# Reshaping a nanobody against the sulfur transfer protein DsrC

The starting design is a 112-residue nanobody that rests mainly on its framework against its target, the sulfur transfer protein DsrC from Lauvirus lau218. The structures are computed rather than measured, so read every effect on binding as a prediction.

Target sequence: MGLDRTGNGYLIDPTIWSEEVMHEMAKEDELKLTDSMVTQITKAREYFEENSSVPPIRTFAKYVGIDKGKLFKEWLTGPMKPITKYGGMPQPTGCV

Starting binder: EVQLVESGGGLVQAGGSLRLSCVASGITLRGDILAWYRQPPGNERDWVATIEGGDTYYADSVKGRFTVSRDNAKNTLYLQMNSLEPEDTATYYCWDNGARIWGQGTLVTVSS

The two are predicted to dock like this:
Amino acid sequence: MGLDRTGNGYLIDPTIWSEEVMHEMAKEDELKLTDSMVTQITKAREYFEENSSVPPIRTFAKYVGIDKGKLFKEWLTGPMKPITKYGGMPQPTGCV
Amino acid sequence: EVQLVESGGGLVQAGGSLRLSCVASGITLRGDILAWYRQPPGNERDWVATIEGGDTYYADSVKGRFTVSRDNAKNTLYLQMNSLEPEDTATYYCWDNGARIWGQGTLVTVSS
């Protein structure tokens, strides 16, 4: 029985989020989350809880102290999409 | 068979320009996220530039010198590289995030 996720892979009910759920989402998508990725996701959740918004990539890079080029290297895409998805945050409108 | 093929690499002197192309065969370039990465000799692959929809993003080391663009009619992703430096020497790879595939790479060598 899989998790209830939108067509874009976001949790339908974000209140069920946990690290176990995060890893299950990644496993369903055939992505192995590294320790660095888990830390980034956790930091994005902290930011979201404090600010009620997902940070843009340049702000997030400063927040976590990781150069944006290294984030793009690690995720192979604009990092805020997978970070918000696996972090159980709502799918942001117009977020990069 | 689906593949991405980069071309346009070669030997160029510092200060010169090159235009790299990445052509998809077997499918239309998928999704709205396409990117260039590069692997300098003896080093790991690094991010260069990404185009997502109408937005472009660049590594700080290439900003202002490189321009990523796409031509959907030609099924092609481009990288215009100006003011090349020896540190730009690398094999350049095209990445289609939607299809999750890499090209074979094209070597750019910048001599001083």

Residues are numbered sequentially along each chain, not by an antibody scheme.

Binder Trp47 lies against the target's helical Lys68, Gly69 and Phe72. Binder Tyr37, Trp95 and Trp102 gather around Leu76, in a target loop. Salt bridges join binder Glu44 and Asp46 to target Lys73, binder Glu52 to Lys81, and binder Asp60 to Lys68, although Asp60 also sits near the target's like-charged Asp67.

Each candidate is built on the working design, the best so far, and compared with it. Replacements always refer to the binder.

## 1. p.Tyr57Lys/p.Tyr58Phe

In CDR2, Tyr57 rests on target Val96, and Tyr58 forms a backbone hydrogen bond to target Lys68. The variant is predicted to engage the target far less strongly than the working design. No reliable pose emerges. Perhaps a new lysine is unwelcome on this lysine-rich surface, though the two replacements are not separated here.

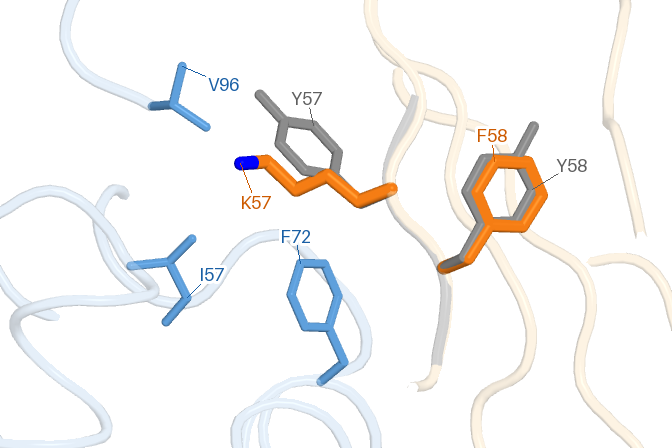
p.Tyr57Lys/p.Tyr58Phe laid onto the earlier pose near target Ile57, Phe72 and Val96, with old side chains gray, new ones orange and target residues blue. The close-ups each come from a single predicted structure, whose polar contacts are dashed; the description keeps to bonds found in a majority of the models.

## 2. p.Tyr58Ser

This candidate shrinks only Tyr58, the backbone partner of target Lys68. The replacement likely makes the binder neither tighter nor looser, and is not kept. Ser58 only grazes Lys68, suggesting that the ring contributes little.

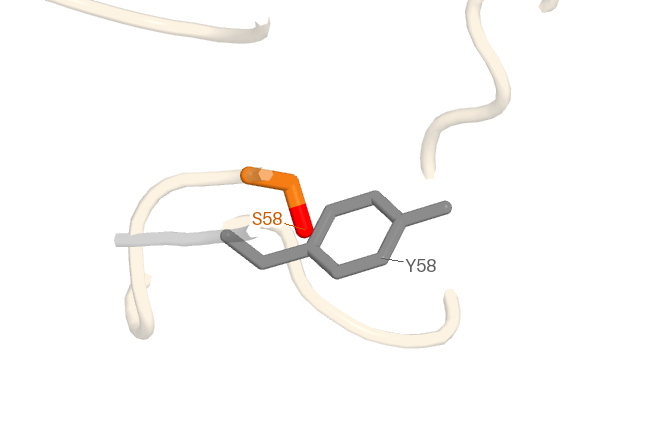
p.Tyr58Ser, with no target residue close enough to draw.

## 3. p.Ile33Ala/p.Tyr58Phe/p.Asn97Asp

Ile33 in CDR1 brushes target Thr77, Tyr58 bonds to target Lys68, and Asn97 in CDR3 skims target Leu76 and Thr77. The variant's predicted affinity comes out ahead, and it becomes the working design.

Asp97 now sits against Thr77, while Ala33 and Phe58 lightly touch target Lys81 and Lys68, respectively. A carboxylate is a plausible partner for a threonine hydroxyl, but the credit belongs to the set.

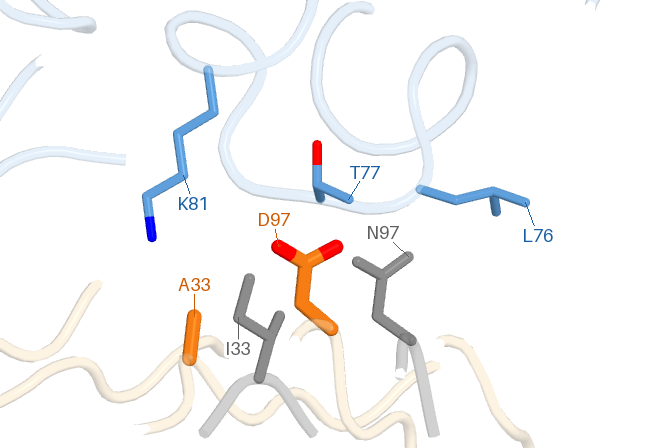
p.Asn97Asp and p.Ile33Ala beside target Leu76, Thr77 and Lys81.

## 4. p.Glu52Val/p.Phe58Ile

Glu52 pairs with target Lys81 and leans on target Val96, while Phe58 grazes target Lys68. These replacements give a compromised predicted affinity and are dropped.

The binder adopts a different pose, with Val52 against target Lys68 and Phe72, and Ile58 lacking a steady partner. The lost salt bridge may have helped hold the original orientation.

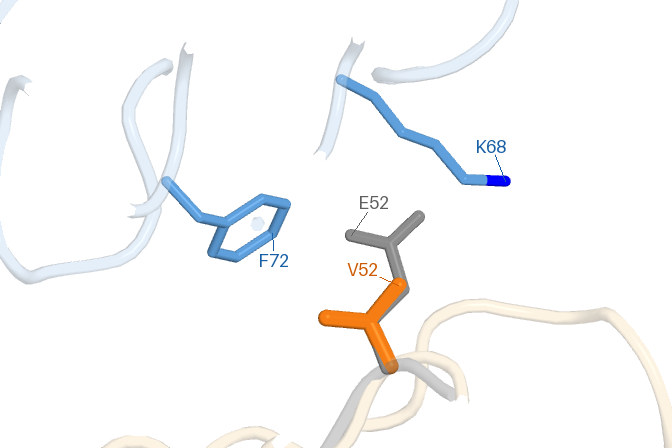
p.Glu52Val near target Lys68 and Phe72, with the old binder laid onto the new pose.

## 5. p.Gly31Asn/p.Asp32Asn

Neither CDR1 residue has a lasting contact with the target. The variant is predicted to engage it more strongly than the working design, and takes its place.

The asparagines make no steady contact either, and binder Lys63 moves near the target's like-charged Arg58. These contacts do not explain the gain.

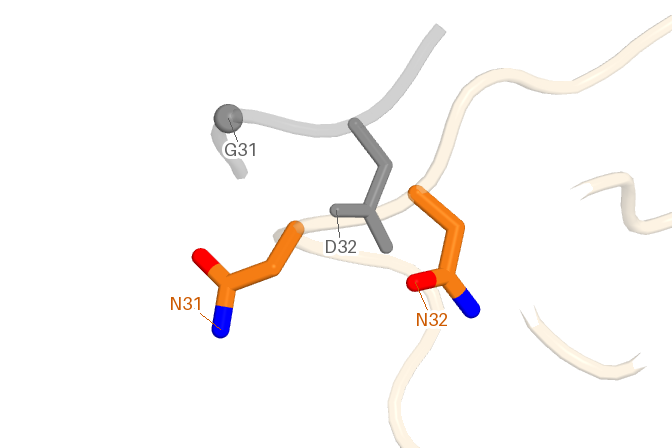
p.Gly31Asn/p.Asp32Asn, with no target residue within drawing range.

## 6. p.Thr50Ile/p.Glu52Ile/p.Asp97Asn

Thr50 in CDR2 brushes target Phe72, Glu52 pairs with target Lys81, and Asp97 now hydrogen-bonds to target Thr77. The replacements are expected to make a much looser binder. The pose is too uncertain to read, but removing two acids that have polar partners is a plausible cause.

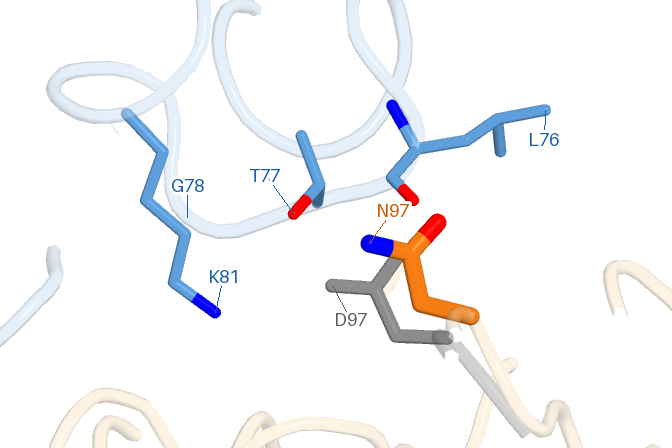
p.Asp97Asn laid onto the earlier pose, beside target Leu76, Thr77, Gly78 and Lys81.

## 7. p.Trp95Asn/p.Asp97Phe

Trp95 in CDR3 covers target Leu76 and hydrogen-bonds to its backbone, while Asp97 holds target Thr77. The variant's modeled affinity comes out far behind, with no dependable pose. Asparagine offers little nonpolar surface and phenylalanine cannot reproduce the aspartate's hydrogen bond, so the grip on this target loop probably suffers.

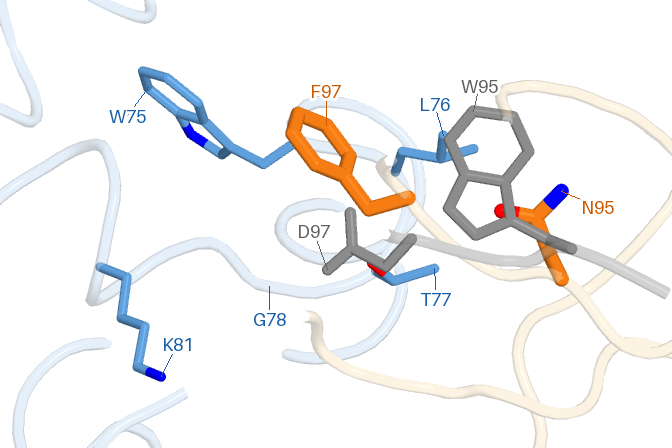
p.Trp95Asn/p.Asp97Phe with target Trp75, Leu76, Thr77, Gly78 and Lys81.

## 8. p.Glu52Asp/p.Tyr57Trp/p.Phe58Pro

In CDR2, Glu52 reaches target Lys81, Tyr57 lies on target Val96, and Phe58 skims target Lys68. The replacements leave predicted affinity severely compromised, and the binder cannot be placed with confidence. A shorter acid, a bulkier ring or a backbone-constraining proline could each be responsible.

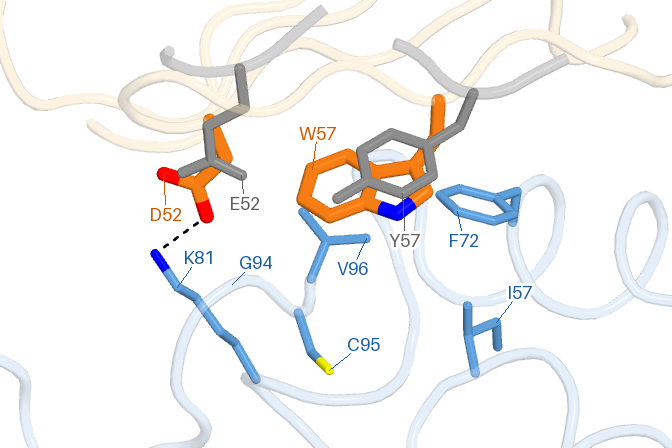
p.Tyr57Trp and p.Glu52Asp near target Ile57, Phe72, Lys81 and Gly94 to Val96.

## 9. p.Thr50Trp/p.Asp55Phe/p.Gly98Thr

Thr50 only brushes target Phe72, and Asp55 in CDR2 and Gly98 in CDR3 have no steady partners. The variant is predicted to engage the target more strongly, and becomes the working design.

Trp50 spreads across target Phe72, Thr77 and Gly78, while Phe55 and Thr98 form no lasting contacts. Binder Lys63 leaves target Arg58, and binder Trp95 loses its hydrogen bond to target Leu76. The broad indole plausibly fills space that threonine left open, though its contribution is not isolated.

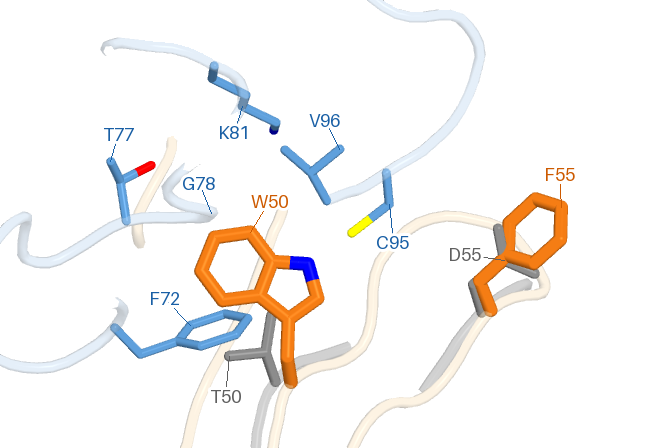
p.Thr50Trp and p.Asp55Phe near target Phe72, Thr77, Gly78, Lys81, Cys95 and Val96.

## 10. p.Tyr57Phe/p.Phe58Tyr/p.Arg100Tyr

Tyr57 now grazes target Cys95, Phe58 grazes target Lys68, and Arg100 in CDR3 hydrogen-bonds to the backbone of target Leu76. The replacements likely make a far looser binder, and no trustworthy pose results. The aromatic swaps are conservative, which casts suspicion on the loss of Arg100.

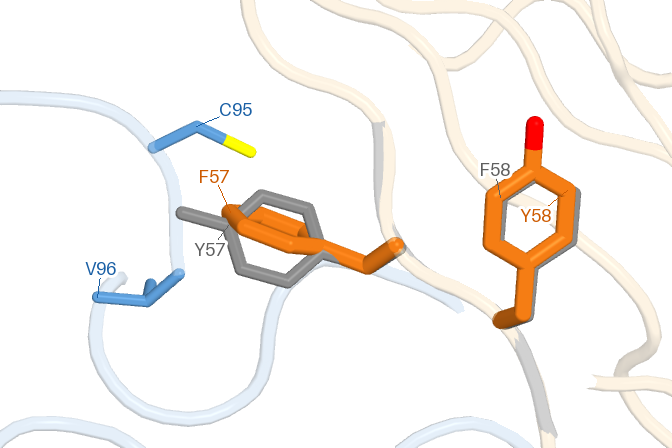
p.Tyr57Phe/p.Phe58Tyr laid onto the earlier pose, near target Cys95 and Val96.

## 11. p.Asp97Ile/p.Arg100Thr

Asp97 and Arg100 hydrogen-bond to target Thr77 and the target Leu76 backbone, respectively. The variant's computed affinity comes out far behind, and its placement is unresolved. Isoleucine has no polar side-chain group and threonine lacks arginine's reach, so both bonds are probably lost.

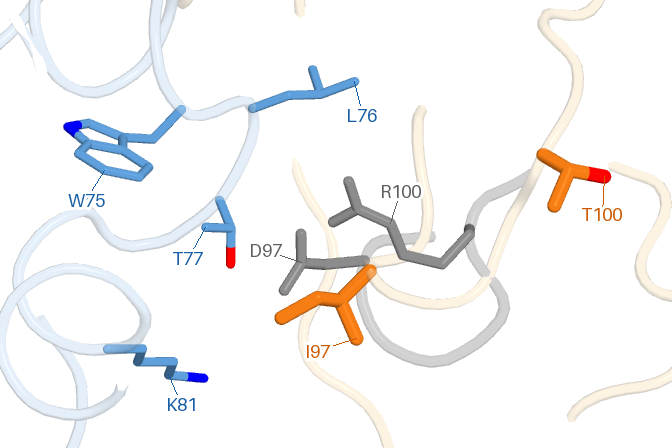
p.Asp97Ile/p.Arg100Thr laid onto the earlier pose, beside target Trp75, Leu76, Thr77 and Lys81.

## 12. p.Trp50Thr/p.Phe55Asp/p.Phe58Glu

Trp50 covers target Phe72, Thr77 and Gly78, Phe55 has no steady partner, and Phe58 brushes target Lys68. The replacements compromise predicted affinity and are not kept.

Thr50 merely skims Phe72, and Asp55 finds no partner. Glu58 gains a backbone hydrogen bond to Lys68, and binder Trp95 recovers its bond to target Leu76. These bonds apparently cannot make up for the lost aromatic surface.

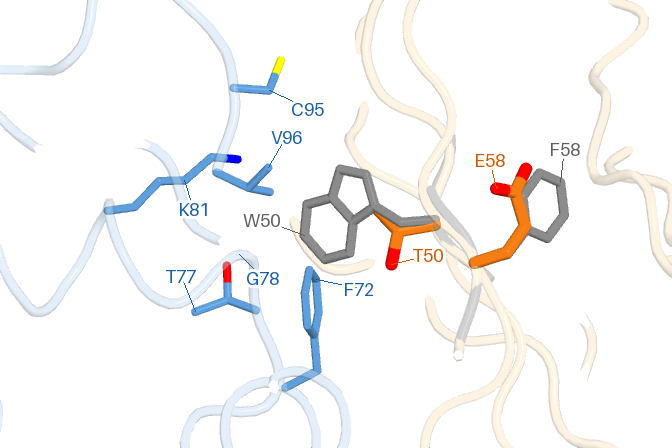
p.Trp50Thr and p.Phe58Glu with target Phe72, Thr77, Gly78, Lys81, Cys95 and Val96.

## 13. p.Trp50Asn/p.Glu52Phe/p.Phe58Arg

Trp50 lies over the patch around target Phe72, Glu52 pairs with target Lys81, and Phe58 sits by target Lys68. The variant is predicted to engage the target much less strongly, and has no credible pose. It gives up a large ring and a salt bridge while putting positive charge near a lysine, and any of these could hurt.

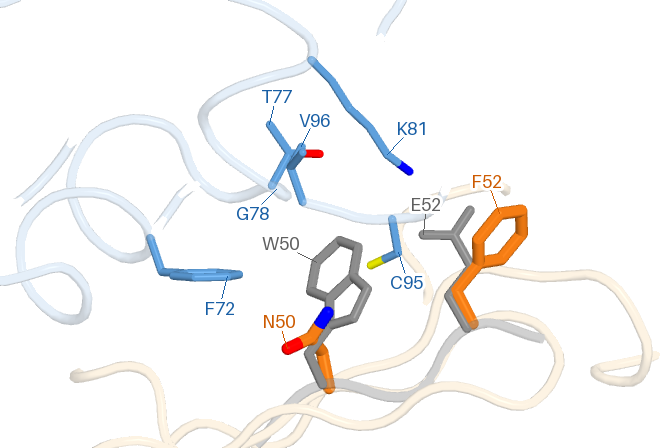
p.Trp50Asn and p.Glu52Phe laid onto the earlier pose, with target residues including Phe72 and Lys81.

## 14. p.Ala33Pro/p.Trp50Glu/p.Arg100Ser

Ala33 grazes target Lys81, Trp50 covers the target's Phe72 patch, and Arg100 bonds to the target Leu76 backbone. The replacements likely loosen binding greatly, and the pose is indeterminate. Glutamate seems a poor cover for Phe72, serine may fall short of Leu76, and proline could distort CDR1.

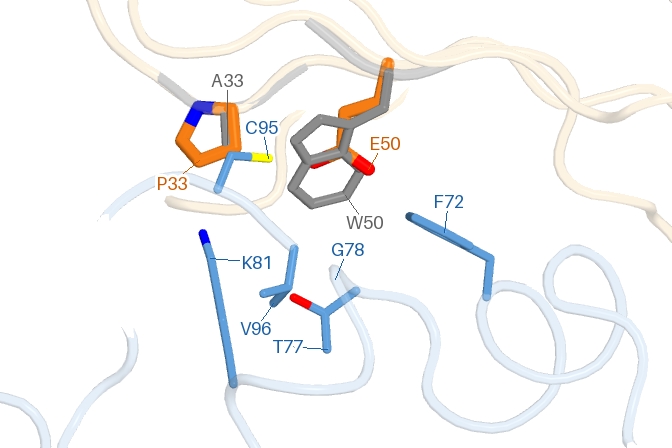
p.Trp50Glu and p.Ala33Pro laid onto the earlier pose, with target residues including Phe72, Thr77 and Lys81.

## 15. p.Trp50Thr/p.Glu52Asp/p.Gly53Asp

Trp50 spans target Phe72, Thr77 and Gly78, Glu52 pairs with target Lys81, and neighboring Gly53 has no steady contact. The variant's predicted affinity comes out far behind.

Yet contacts abound. Both aspartates form salt bridges with Lys81, Thr50 touches Phe72 and bonds to the Thr77 backbone, and binder Ala33 and Tyr37 gain contacts. However, binder Asp97 and Arg100 lose their hydrogen bonds to the target. Those bonds and the indole may matter more than the additions.

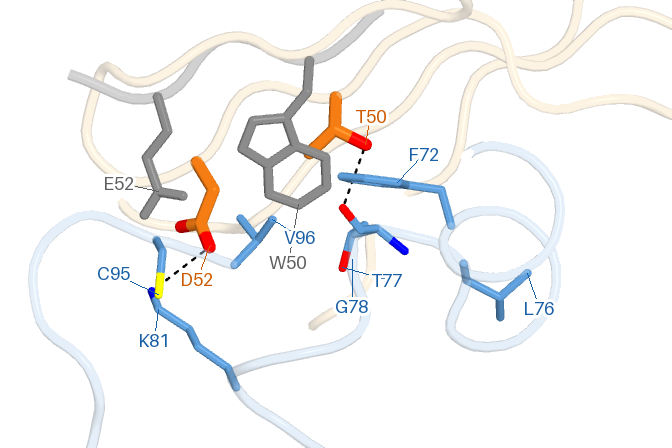
p.Trp50Thr and p.Glu52Asp with target residues including Phe72, Leu76, Thr77 and Lys81.

## 16. p.Tyr57Asp

Tyr57 makes only glancing contact with target Cys95. Replacing it gives an improved predicted affinity, and the candidate becomes the working design.

Asp57 lies against target Lys68 and forms a salt bridge with it, while binder Asp60 loses its own. This lone replacement suggests that an acid at position 57 serves that lysine better.

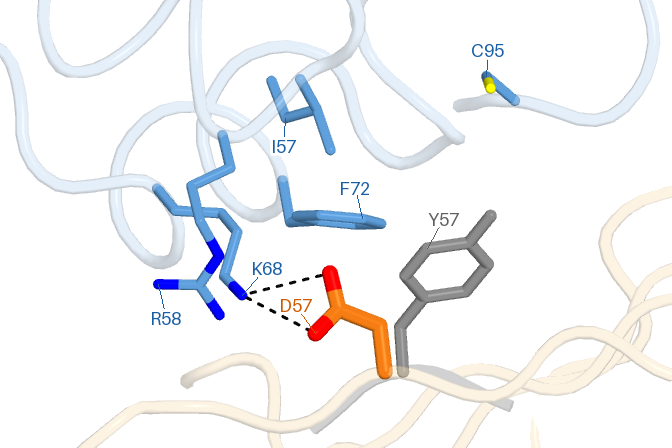
p.Tyr57Asp with target Ile57, Arg58, Lys68, Phe72 and Cys95.

## The resulting design

Candidate 16 is the best overall, carrying forward the replacements of candidates 3, 5 and 9. It has a confidently modeled interface and is predicted to bind far better than the starting design. In this model, binder Trp50 and Phe55 also rest on target Val96.

Final binder: EVQLVESGGGLVQAGGSLRLSCVASGITLRNNALAWYRQPPGNERDWVAWIEGGFTDFADSVKGRFTVSRDNAKNTLYLQMNSLEPEDTATYYCWDDTARIWGQGTLVTVSS

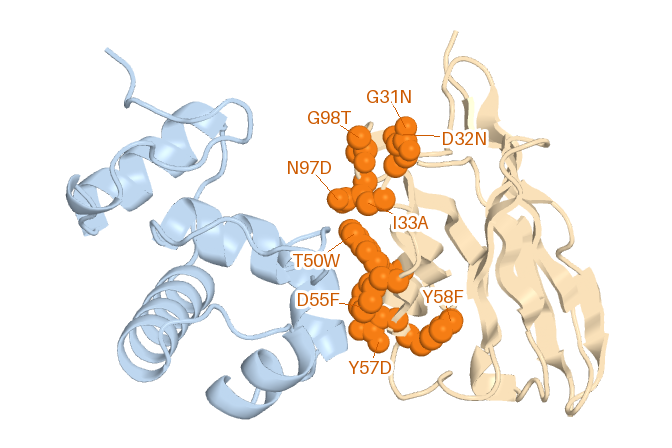
The final complex, with the target pale blue, the binder pale orange and side chains that differ from the start as orange spheres.

## What this target wants

The predictions favor aromatic cover for the target's nonpolar center: binder Trp47 and Trp50 around Phe72, and binder Tyr37, Trp95 and Trp102 around Leu76. They also favor acids facing the target's lysines: Asp57 for Lys68, Glu52 for Lys81, and Glu44 and Asp46 for Lys73. Of these, the framework residues were never varied, and only Asp57 was tested alone.

In CDR3, the favored side chains are hydrogen-bonding ones, with binder Asp97 meeting target Thr77 and binder Arg100 reaching the target Leu76 backbone. Binder position 58 appears to tolerate tyrosine, phenylalanine or serine.

The predictions discourage shrinking Trp50 or Trp95, replacing Glu52, Asp97 or Arg100, and adding positive charge near target Lys68. All of these warnings come from combined replacements, so the blame on any one position remains an inference.